The surface that this binder covers on ResA, a bacterial thiol-disulfide oxidoreductase, is made largely of loops, with exposed aromatic rings set among charged side chains. The binder is a helical miniprotein of 91 residues. Nothing here was measured: the structures and all effects on binding are a model's predictions.

Target: MVQLVAGTYPLRWPSLPGPPKVGSPAPPIDVEPYRGEMSRQLARGRKHLLFFWATWCGACKAALPELQAFAETNGVRVVAITDEPRKQLDRFFENYRGVFPPDVAIDEFRKAFVAYGVSGTPTFVLVDEDGHVSAVHVGYDAKRGLPFEGWTWHR

Starting binder: MKTPKERKEEIKSLALAFLSLGKKLVKKGIVTEEEAEEAYEKAVEALENGKEREALEIYWELKNLYHANDGKPSKEEVLKIFKKLIELAEE

Backbone model:
Amino acid sequence: MVQLVAGTYPLRWPSLPGPPKVGSPAPPIDVEPYRGEMSRQLARGRKHLLFFWATWCGACKAALPELQAFAETNGVRVVAITDEPRKQLDRFFENYRGVFPPDVAIDEFRKAFVAYGVSGTPTFVLVDEDGHVSAVHVGYDAKRGLPFEGWTWHR
Amino acid sequence: MKTPKERKEEIKSLALAFLSLGKKLVKKGIVTEEEAEEAYEKAVEALENGKEREALEIYWELKNLYHANDGKPSKEEVLKIFKKLIELAEE
């Protein structure tokens, strides 16, 4: 009680944090790997796209082919992060046969979701090789596609 | 093995998750601000009293109810889950 009330958490309805600013250091993550070759943290020296998603999220799944194409074209490692329990992912992947990023992680207690101010899914965050946020995008509309096509990573 | 710092971060993050979901429910008119505030306070109490796994399960139940109903769960079902938080905090 005292720890959350006294220093870190108000008793009344506070404002929730927003997403990180472009150009700022990417908030660290500490996620539970579900599958793929990812570690618990983001490695320096590689571009990452953090894909905040959920198994119930139709727009997330609709984005997957375009997301994969973008990542392959730009040499970006996609990390698919959800706050869902492992058993929900087990059920999802047992039946899912479409394109999906190989690196999947669970943020069960929502530490990464909160740190990145994720208010809805999908949310996309590009992190450059130096660990800084290059872009943030919320949502996906298949008619408009991903807005990242105009971005070039010069490093 | 989780360190004390990792547990504190998890408690804070899950409390904020309850807050965010409660605000969505109020904004959609499903529950009153007072009802969501009480549920939030009980979630924080449970988290601070070492019941983070149980609170997480209740959070997931609420989130699943929300999405299974396309963001429009019934008030009665939501209040039933809020009651689970109140009971958890009072154990």

At the start, the binder's first helix runs from the target's Phe109 and Lys111 to its Trp13 and Pro14. The second helix also meets Trp13, while the third lies along the target's Glu108 to Arg110, Asp83 to Pro85, and Trp56. Each variant is compared with the parent, the best design so far, and all swaps are in the binder.

## Variant 1

What does K23R+E48L do to the starting design?

Prediction: It ranks about level with the parent, which stays. Arg23 rests against the target's Trp13 as lysine did, but lacks its hydrogen bond to the Pro14 backbone, so that bond may be dispensable. Leu48 reaches the target's Val5, to no evident benefit.

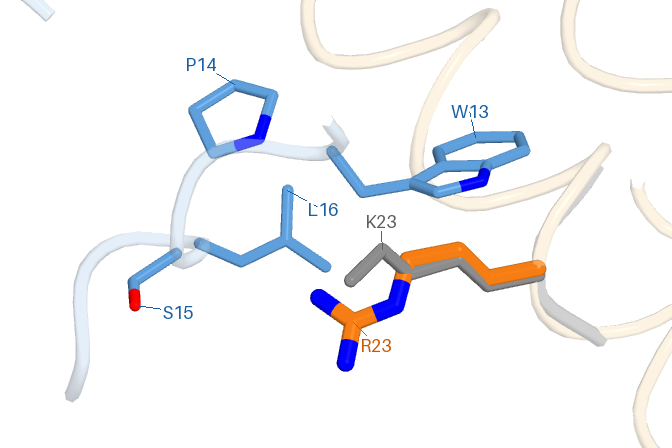
K23R beside the target's Trp13 to Leu16, with the old side chain gray, the new one orange and target residues blue. Only one of the repeated predictions is pictured each time, with dashes for its possible hydrogen bonds; the text follows the consensus of the predictions, so the two can differ.

## Variant 2

How does K8L+K24F+E48Q fare?

Prediction: It is expected to be a weaker binder and is set aside. Neither Leu8 nor Phe24 holds a contact with the target, although Lys24 had grazed its Ser119. Gln48 gains the target's Tyr9. The contacts do not explain the decline, though trading lysines for greasy groups with no target partner may be costly.

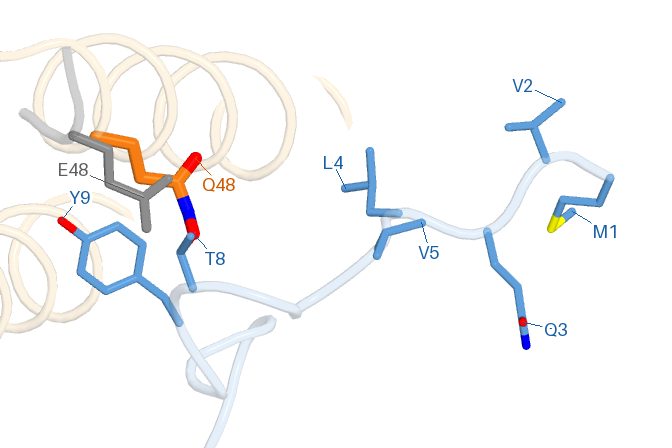
E48Q with the target's Met1 to Val5, Thr8 and Tyr9.

## Variant 3

What follows from K23S+E52D?

Prediction: Predicted affinity decreases, and the parent stays. Ser23 loses both the target's Trp13 and the bond to Pro14. The binder shifts, and its Glu37 also leaves Trp13. Since Asp52 skims the target's Phe109 just as glutamate did, the short serine is the likelier cause.

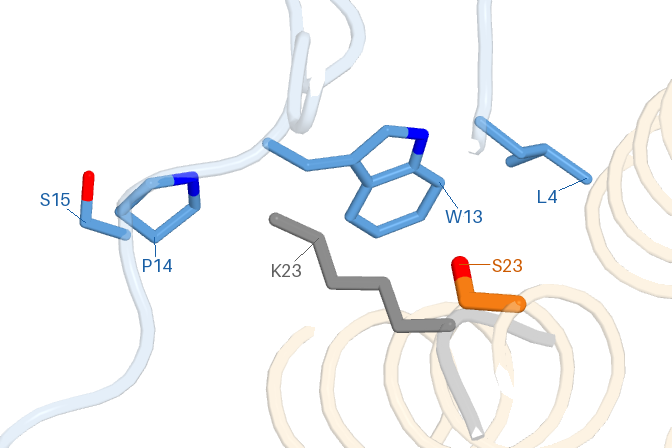
K23S with the target's Leu4, Trp13, Pro14 and Ser15.

## Variant 4

Where does L16Y+A36V place?

Prediction: It ranks lower and is dropped. The binder's Tyr16 keeps the target's Val114 and adds the target's Leu16, while Val36 stays against Trp13. However, the binder moves, separating its Ala17 from the target's Arg110 and its Leu19 from the target's Leu16. Either larger side chain may be crowding the fit.

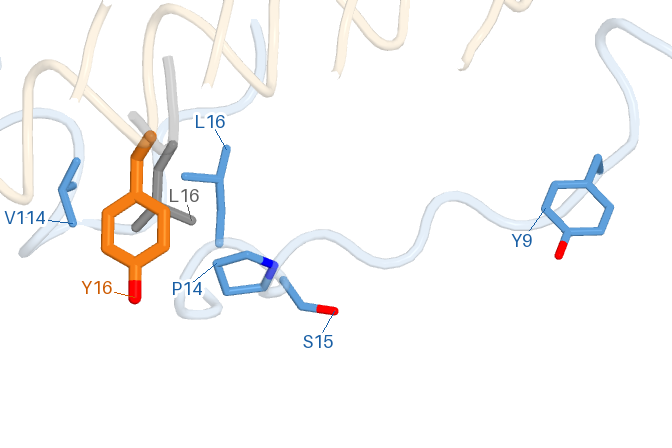
L16Y near the target's Pro14, Leu16 and Val114.

## Variant 5

How does E10D+E52A+H67R compare with the parent?

Prediction: It is less likely to bind, by the model, and is not kept. Asp10 forms a salt bridge with the target's Lys111 but also approaches the like-charged Asp30. Ala52 settles against the target's Phe109, and Arg67 replaces histidine on Trp56. Charge repulsion or the loss of the histidine ring could outweigh the gains.

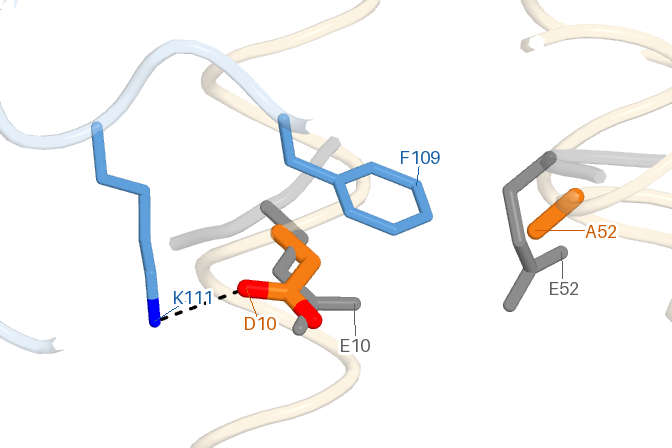
E10D and E52A with the target's Phe109 and Lys111.

## Variant 6

What is the effect of K12R+L19A+E33K+E52P?

Prediction: Predicted affinity increases, making this the new parent. Leu19 touched the target's Trp13, Pro14 and Leu16, whereas Ala19 keeps only Pro14. Lys33 gives up Trp13, and Arg12 and Pro52 merely brush the target. Elsewhere, the binder's Ser13, Leu16 and Arg53 gain the target's Val114, Pro14 and Phe109, respectively. Less bulk at position 19 may let the helix seat better, but no swap can be credited alone.

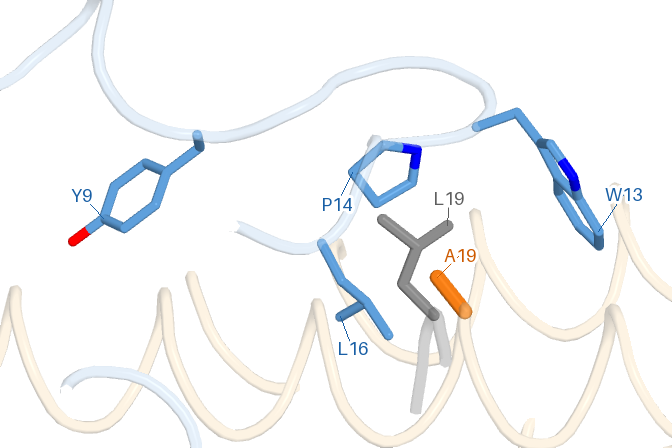
L19A with the target's Tyr9, Trp13, Pro14 and Leu16.

## Variant 7

What happens with K2P+K23F?

Prediction: The variant ranks lower, so the parent stands. Pro2 loses a faint touch on the target's Phe109. Phe23 meets the target's Tyr9 and Trp13 but cannot bond to the Pro14 backbone. The binder shifts, pulling its Ala19 off Pro14 and its Ala36 and Glu37 off Trp13. A rigid ring seems to suit this spot less than a long, flexible, basic side chain.

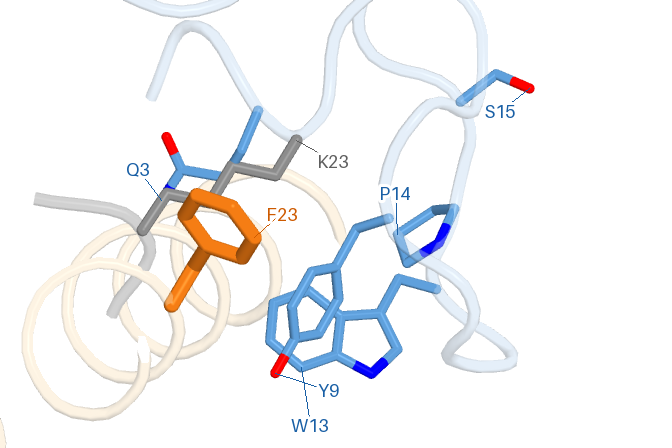
K23F near the target's Tyr9, Trp13 and Pro14.

## Variant 8

How does P4E+E37K turn out?

Prediction: Predicted affinity is essentially unchanged, and neither swap is retained. Position 4 stays clear of the target. Lys37 lies against the target's Trp13 as glutamate did, suggesting that this contact depends more on the side chain's carbon stem than on its charge.

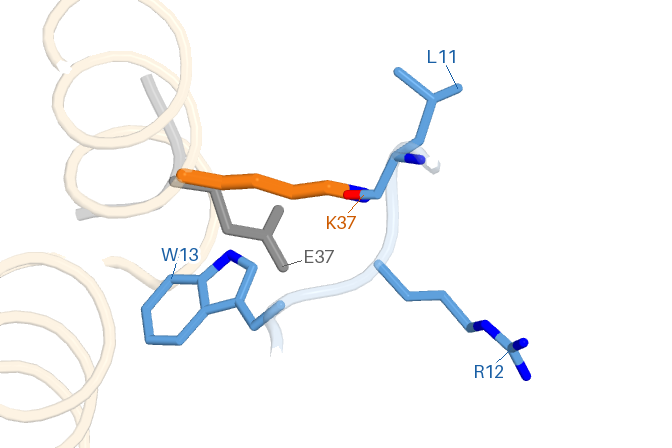
E37K beside the target's Leu11, Arg12 and Trp13.

## Variant 9

What about E37K+E48L, both in the second helix?

Prediction: It is about as likely to bind as the parent, by the model, and does not replace it. Lys37 again preserves the contact with the target's Trp13. Position 48 exchanges a glancing touch on the target's Tyr9 for similar ones on Gly7 and Thr8, probably too peripheral to matter.

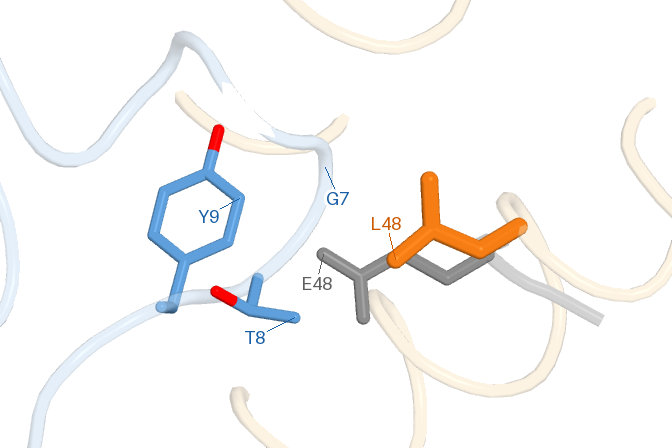
E48L with the target's Gly7, Thr8 and Tyr9.

## Variant 10

What does E10D+E37R bring?

Prediction: The ranking hardly moves, and the parent stays. Asp10 keeps the target's Phe109 and adds a salt bridge to Lys111, while Arg37 only skims Trp13. The binder's Ser13 loses the target's Val114. The bridge may be offset by these losses, or worth little because water competes for exposed charges.

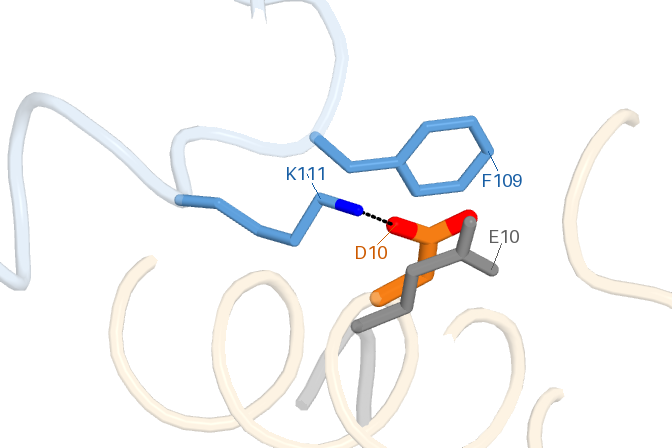
E10D with the target's Phe109 and Lys111.

## Variant 11

How does A17G+Y59F measure up?

Prediction: It is expected to be a stronger binder and becomes the parent. Both positions face the target's Arg110. Gly17 largely gives up alanine's contact, while Phe59 keeps its ring against the arginine. Removing a methyl and a hydroxyl may give Arg110 more room, though the contacts offer no clear explanation and the swaps are not tested apart.

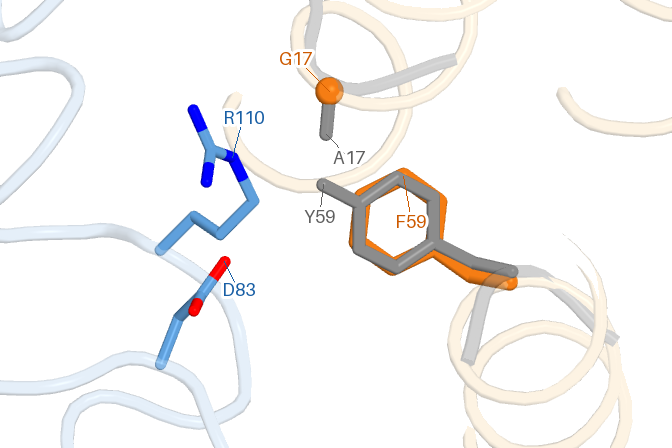
Y59F and A17G with the target's Asp83 and Arg110.

## Variant 12

What comes of L56G+H67Y, both in the third helix?

Prediction: Predicted affinity decreases sharply, and the variant is discarded. Leu56 lay against the target's Glu108 and Phe109, and glycine reaches neither. Tyr67 stays on the target's Trp56, while the binder's Tyr40 loses Trp13. A gap beside Phe109 and glycine's tendency to loosen helices are plausible causes, although Tyr67 may contribute.

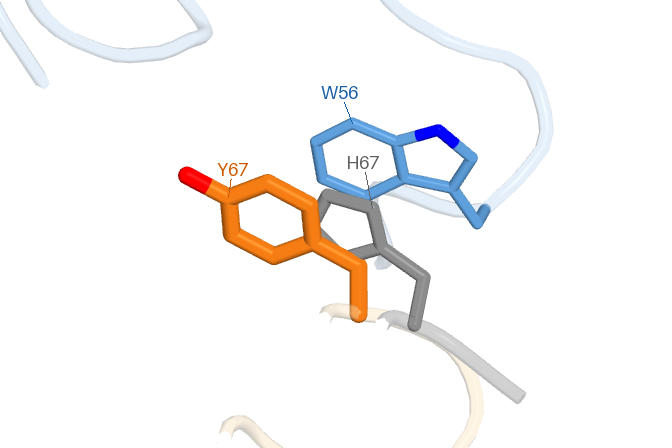
H67Y beside the target's Trp56.

## Variant 13

Where does E37K+E48L+W60H land?

Prediction: It ranks higher, and all three swaps carry forward. Trp60 lay on the target's Glu84, Pro85 and Gln88. The smaller His60 keeps Pro85, contacts Asp83 and hydrogen-bonds to its backbone. Lys37 remains on the target's Trp13, and Leu48 has no lasting contact. Because E37K+E48L made little difference in an earlier parent, the gain probably comes from histidine, whose polar ring suits this acidic loop.

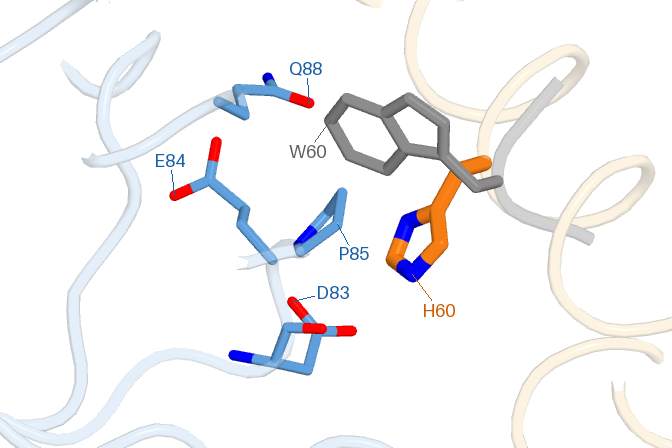
W60H with the target's Asp83, Glu84, Pro85 and Gln88.

## Variant 14

What is the result of P4E+S20L?

Prediction: The variant is more likely to bind, by the model, and takes over as parent. Ser20 had no stable contact in the parent, whereas Leu20 reaches the target's Leu16 and Ser119. The binder's Lys23 gains the target's Leu16 while losing hydrogen bonds to Ser15 and the Trp13 backbone, and Lys33 returns to Trp13. Since Glu4 stays away from the target, new hydrophobic packing by Leu20 is the likelier explanation.

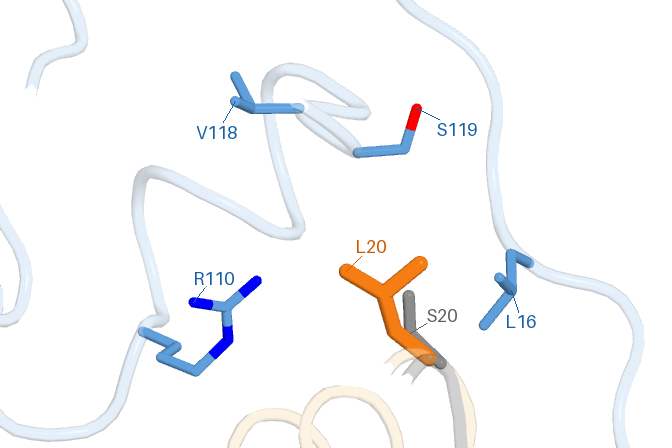
S20L with the target's Leu16, Arg110, Val118 and Ser119.

## Variant 15

How does L56A+H67M perform?

Prediction: It is expected to be a much weaker binder, so the parent remains. Ala56 loses the target's Glu108 and scarcely reaches Phe109, which the binder's Leu14 also leaves. The binder's Leu20 and Lys23 come off the target's Leu16. Met67 keeps the target's Trp56 and adds Cys57, but either swap could be behind the wider loosening.

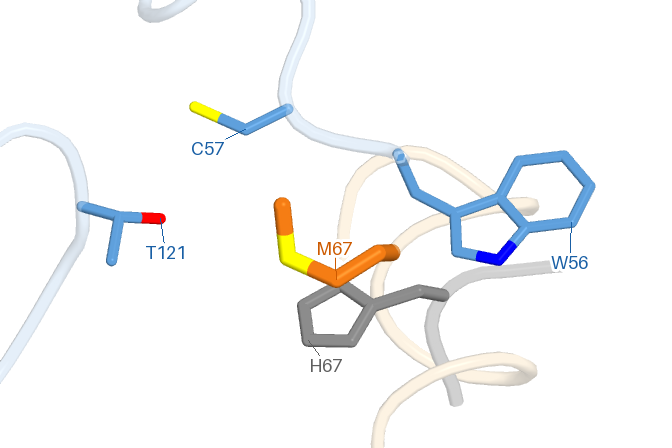
H67M with the target's Trp56, Cys57 and Thr121.

## Variant 16

What does L56Y+H67I do?

Prediction: It ranks far lower and is not kept. Tyr56 retains the target's Glu108 and Phe109, adds Pro85 and hydrogen-bonds to the Asp83 backbone. Ile67 stays on the target's Trp56, and the binder's Ser13 loses Arg110. These contacts hardly account for so large a fall. Tyrosine may fit less comfortably than leucine, or the loss of His67 may matter.

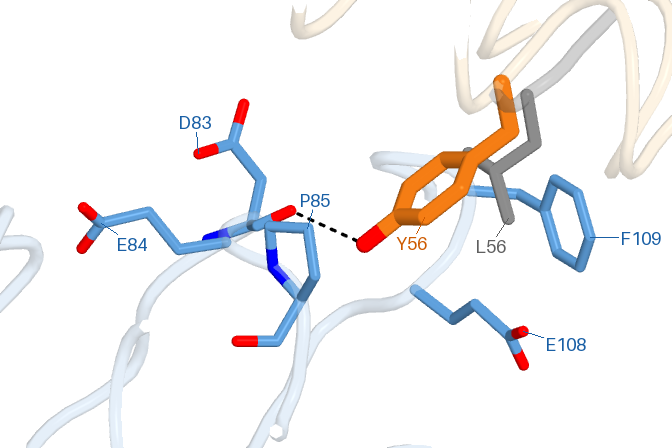
L56Y with the target's Asp83 to Pro85, Glu108 and Phe109.

## Variant 17

How does K2N+E9L+L56M compare?

Prediction: Predicted affinity decreases, leaving the parent in place. Met56 keeps leucine's partners, the target's Glu108 and Phe109, and Asn2 has none. Leu9 still meets the target's Lys111, but without a complementary charge. Farther off, the binder's Lys23 and Lys33 lose the target's Leu16 and Trp13, respectively. Methionine may fill the space less snugly than leucine, though the other swaps could be responsible.

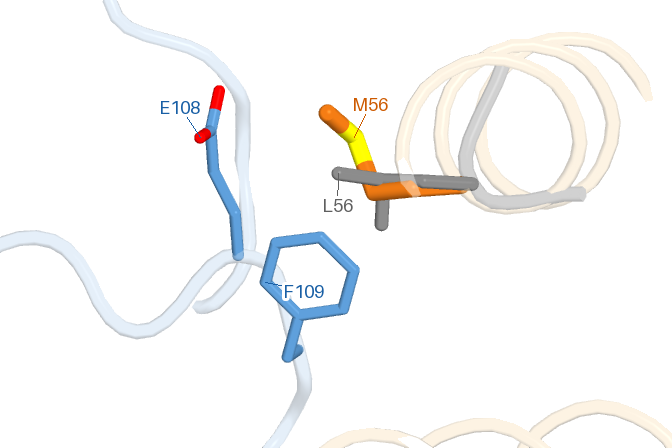
L56M with the target's Glu108 and Phe109.

## Variant 18

What happens with S13Y+A36M+L48W?

Prediction: It is far less likely to bind, by the model, and is set aside. Tyr13 meets the same target residues as serine did: Arg110, Lys111 and Val114. Met36 remains on the target's Trp13, and Trp48 gains Tyr9. The binder's Lys23 loses the target's Leu16 and its bond to Pro14. Extra bulk where small residues already reached the target may wedge the surfaces apart.

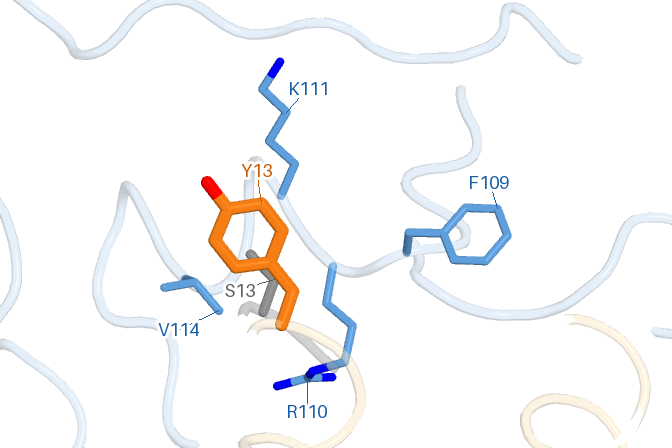
S13Y with the target's Phe109, Arg110, Lys111 and Val114.

## The overall best

The best design is variant 14, which carries P4E+K12R+A17G+L19A+S20L+E33K+E37K+E48L+E52P+Y59F+W60H. It ranks far higher than the start, and its interface is predicted with confidence.

Final binder: MKTEKERKEEIRSLALGFALLGKKLVKKGIVTKEEAKEAYEKAVEALLNGKPREALEIFHELKNLYHANDGKPSKEEVLKIFKKLIELAEE

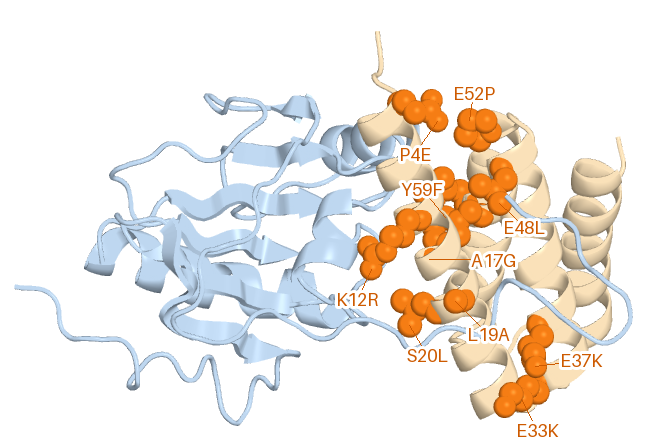
The whole final complex, with the target pale blue, the binder pale orange and side chains that differ from the start as orange spheres.

## What this target wants

Around the target's Glu108 and Phe109, the predictions favor leucine at binder position 56, supported by Leu14 and by the salt bridge from Arg53 to Glu108. They also favor keeping His67 on the target's Trp56. Every variant replacing Leu56 or His67 ranks lower, although the largest falls change both together.

At the target's Asp83 loop, they favor the compact, hydrogen-bonding His60, alongside the salt bridge from Lys63. Beside the target's Arg110, they favor the binder's Phe59 and Gly17 as a pair. Along the target's Trp13 to Leu16, they favor a long basic residue at binder position 23, a hydrophobic Leu20 and, more tentatively, a small Ala19, with Tyr40 covering Trp13 and Pro14.

The predictions argue against serine or phenylalanine at binder position 23 and against added bulk at 13, 16 and 36, though each was tried with other swaps. Positions 4, 37 and 48 look comparatively tolerant. Throughout, a close fit appears to matter more to predicted affinity than simply adding contacts.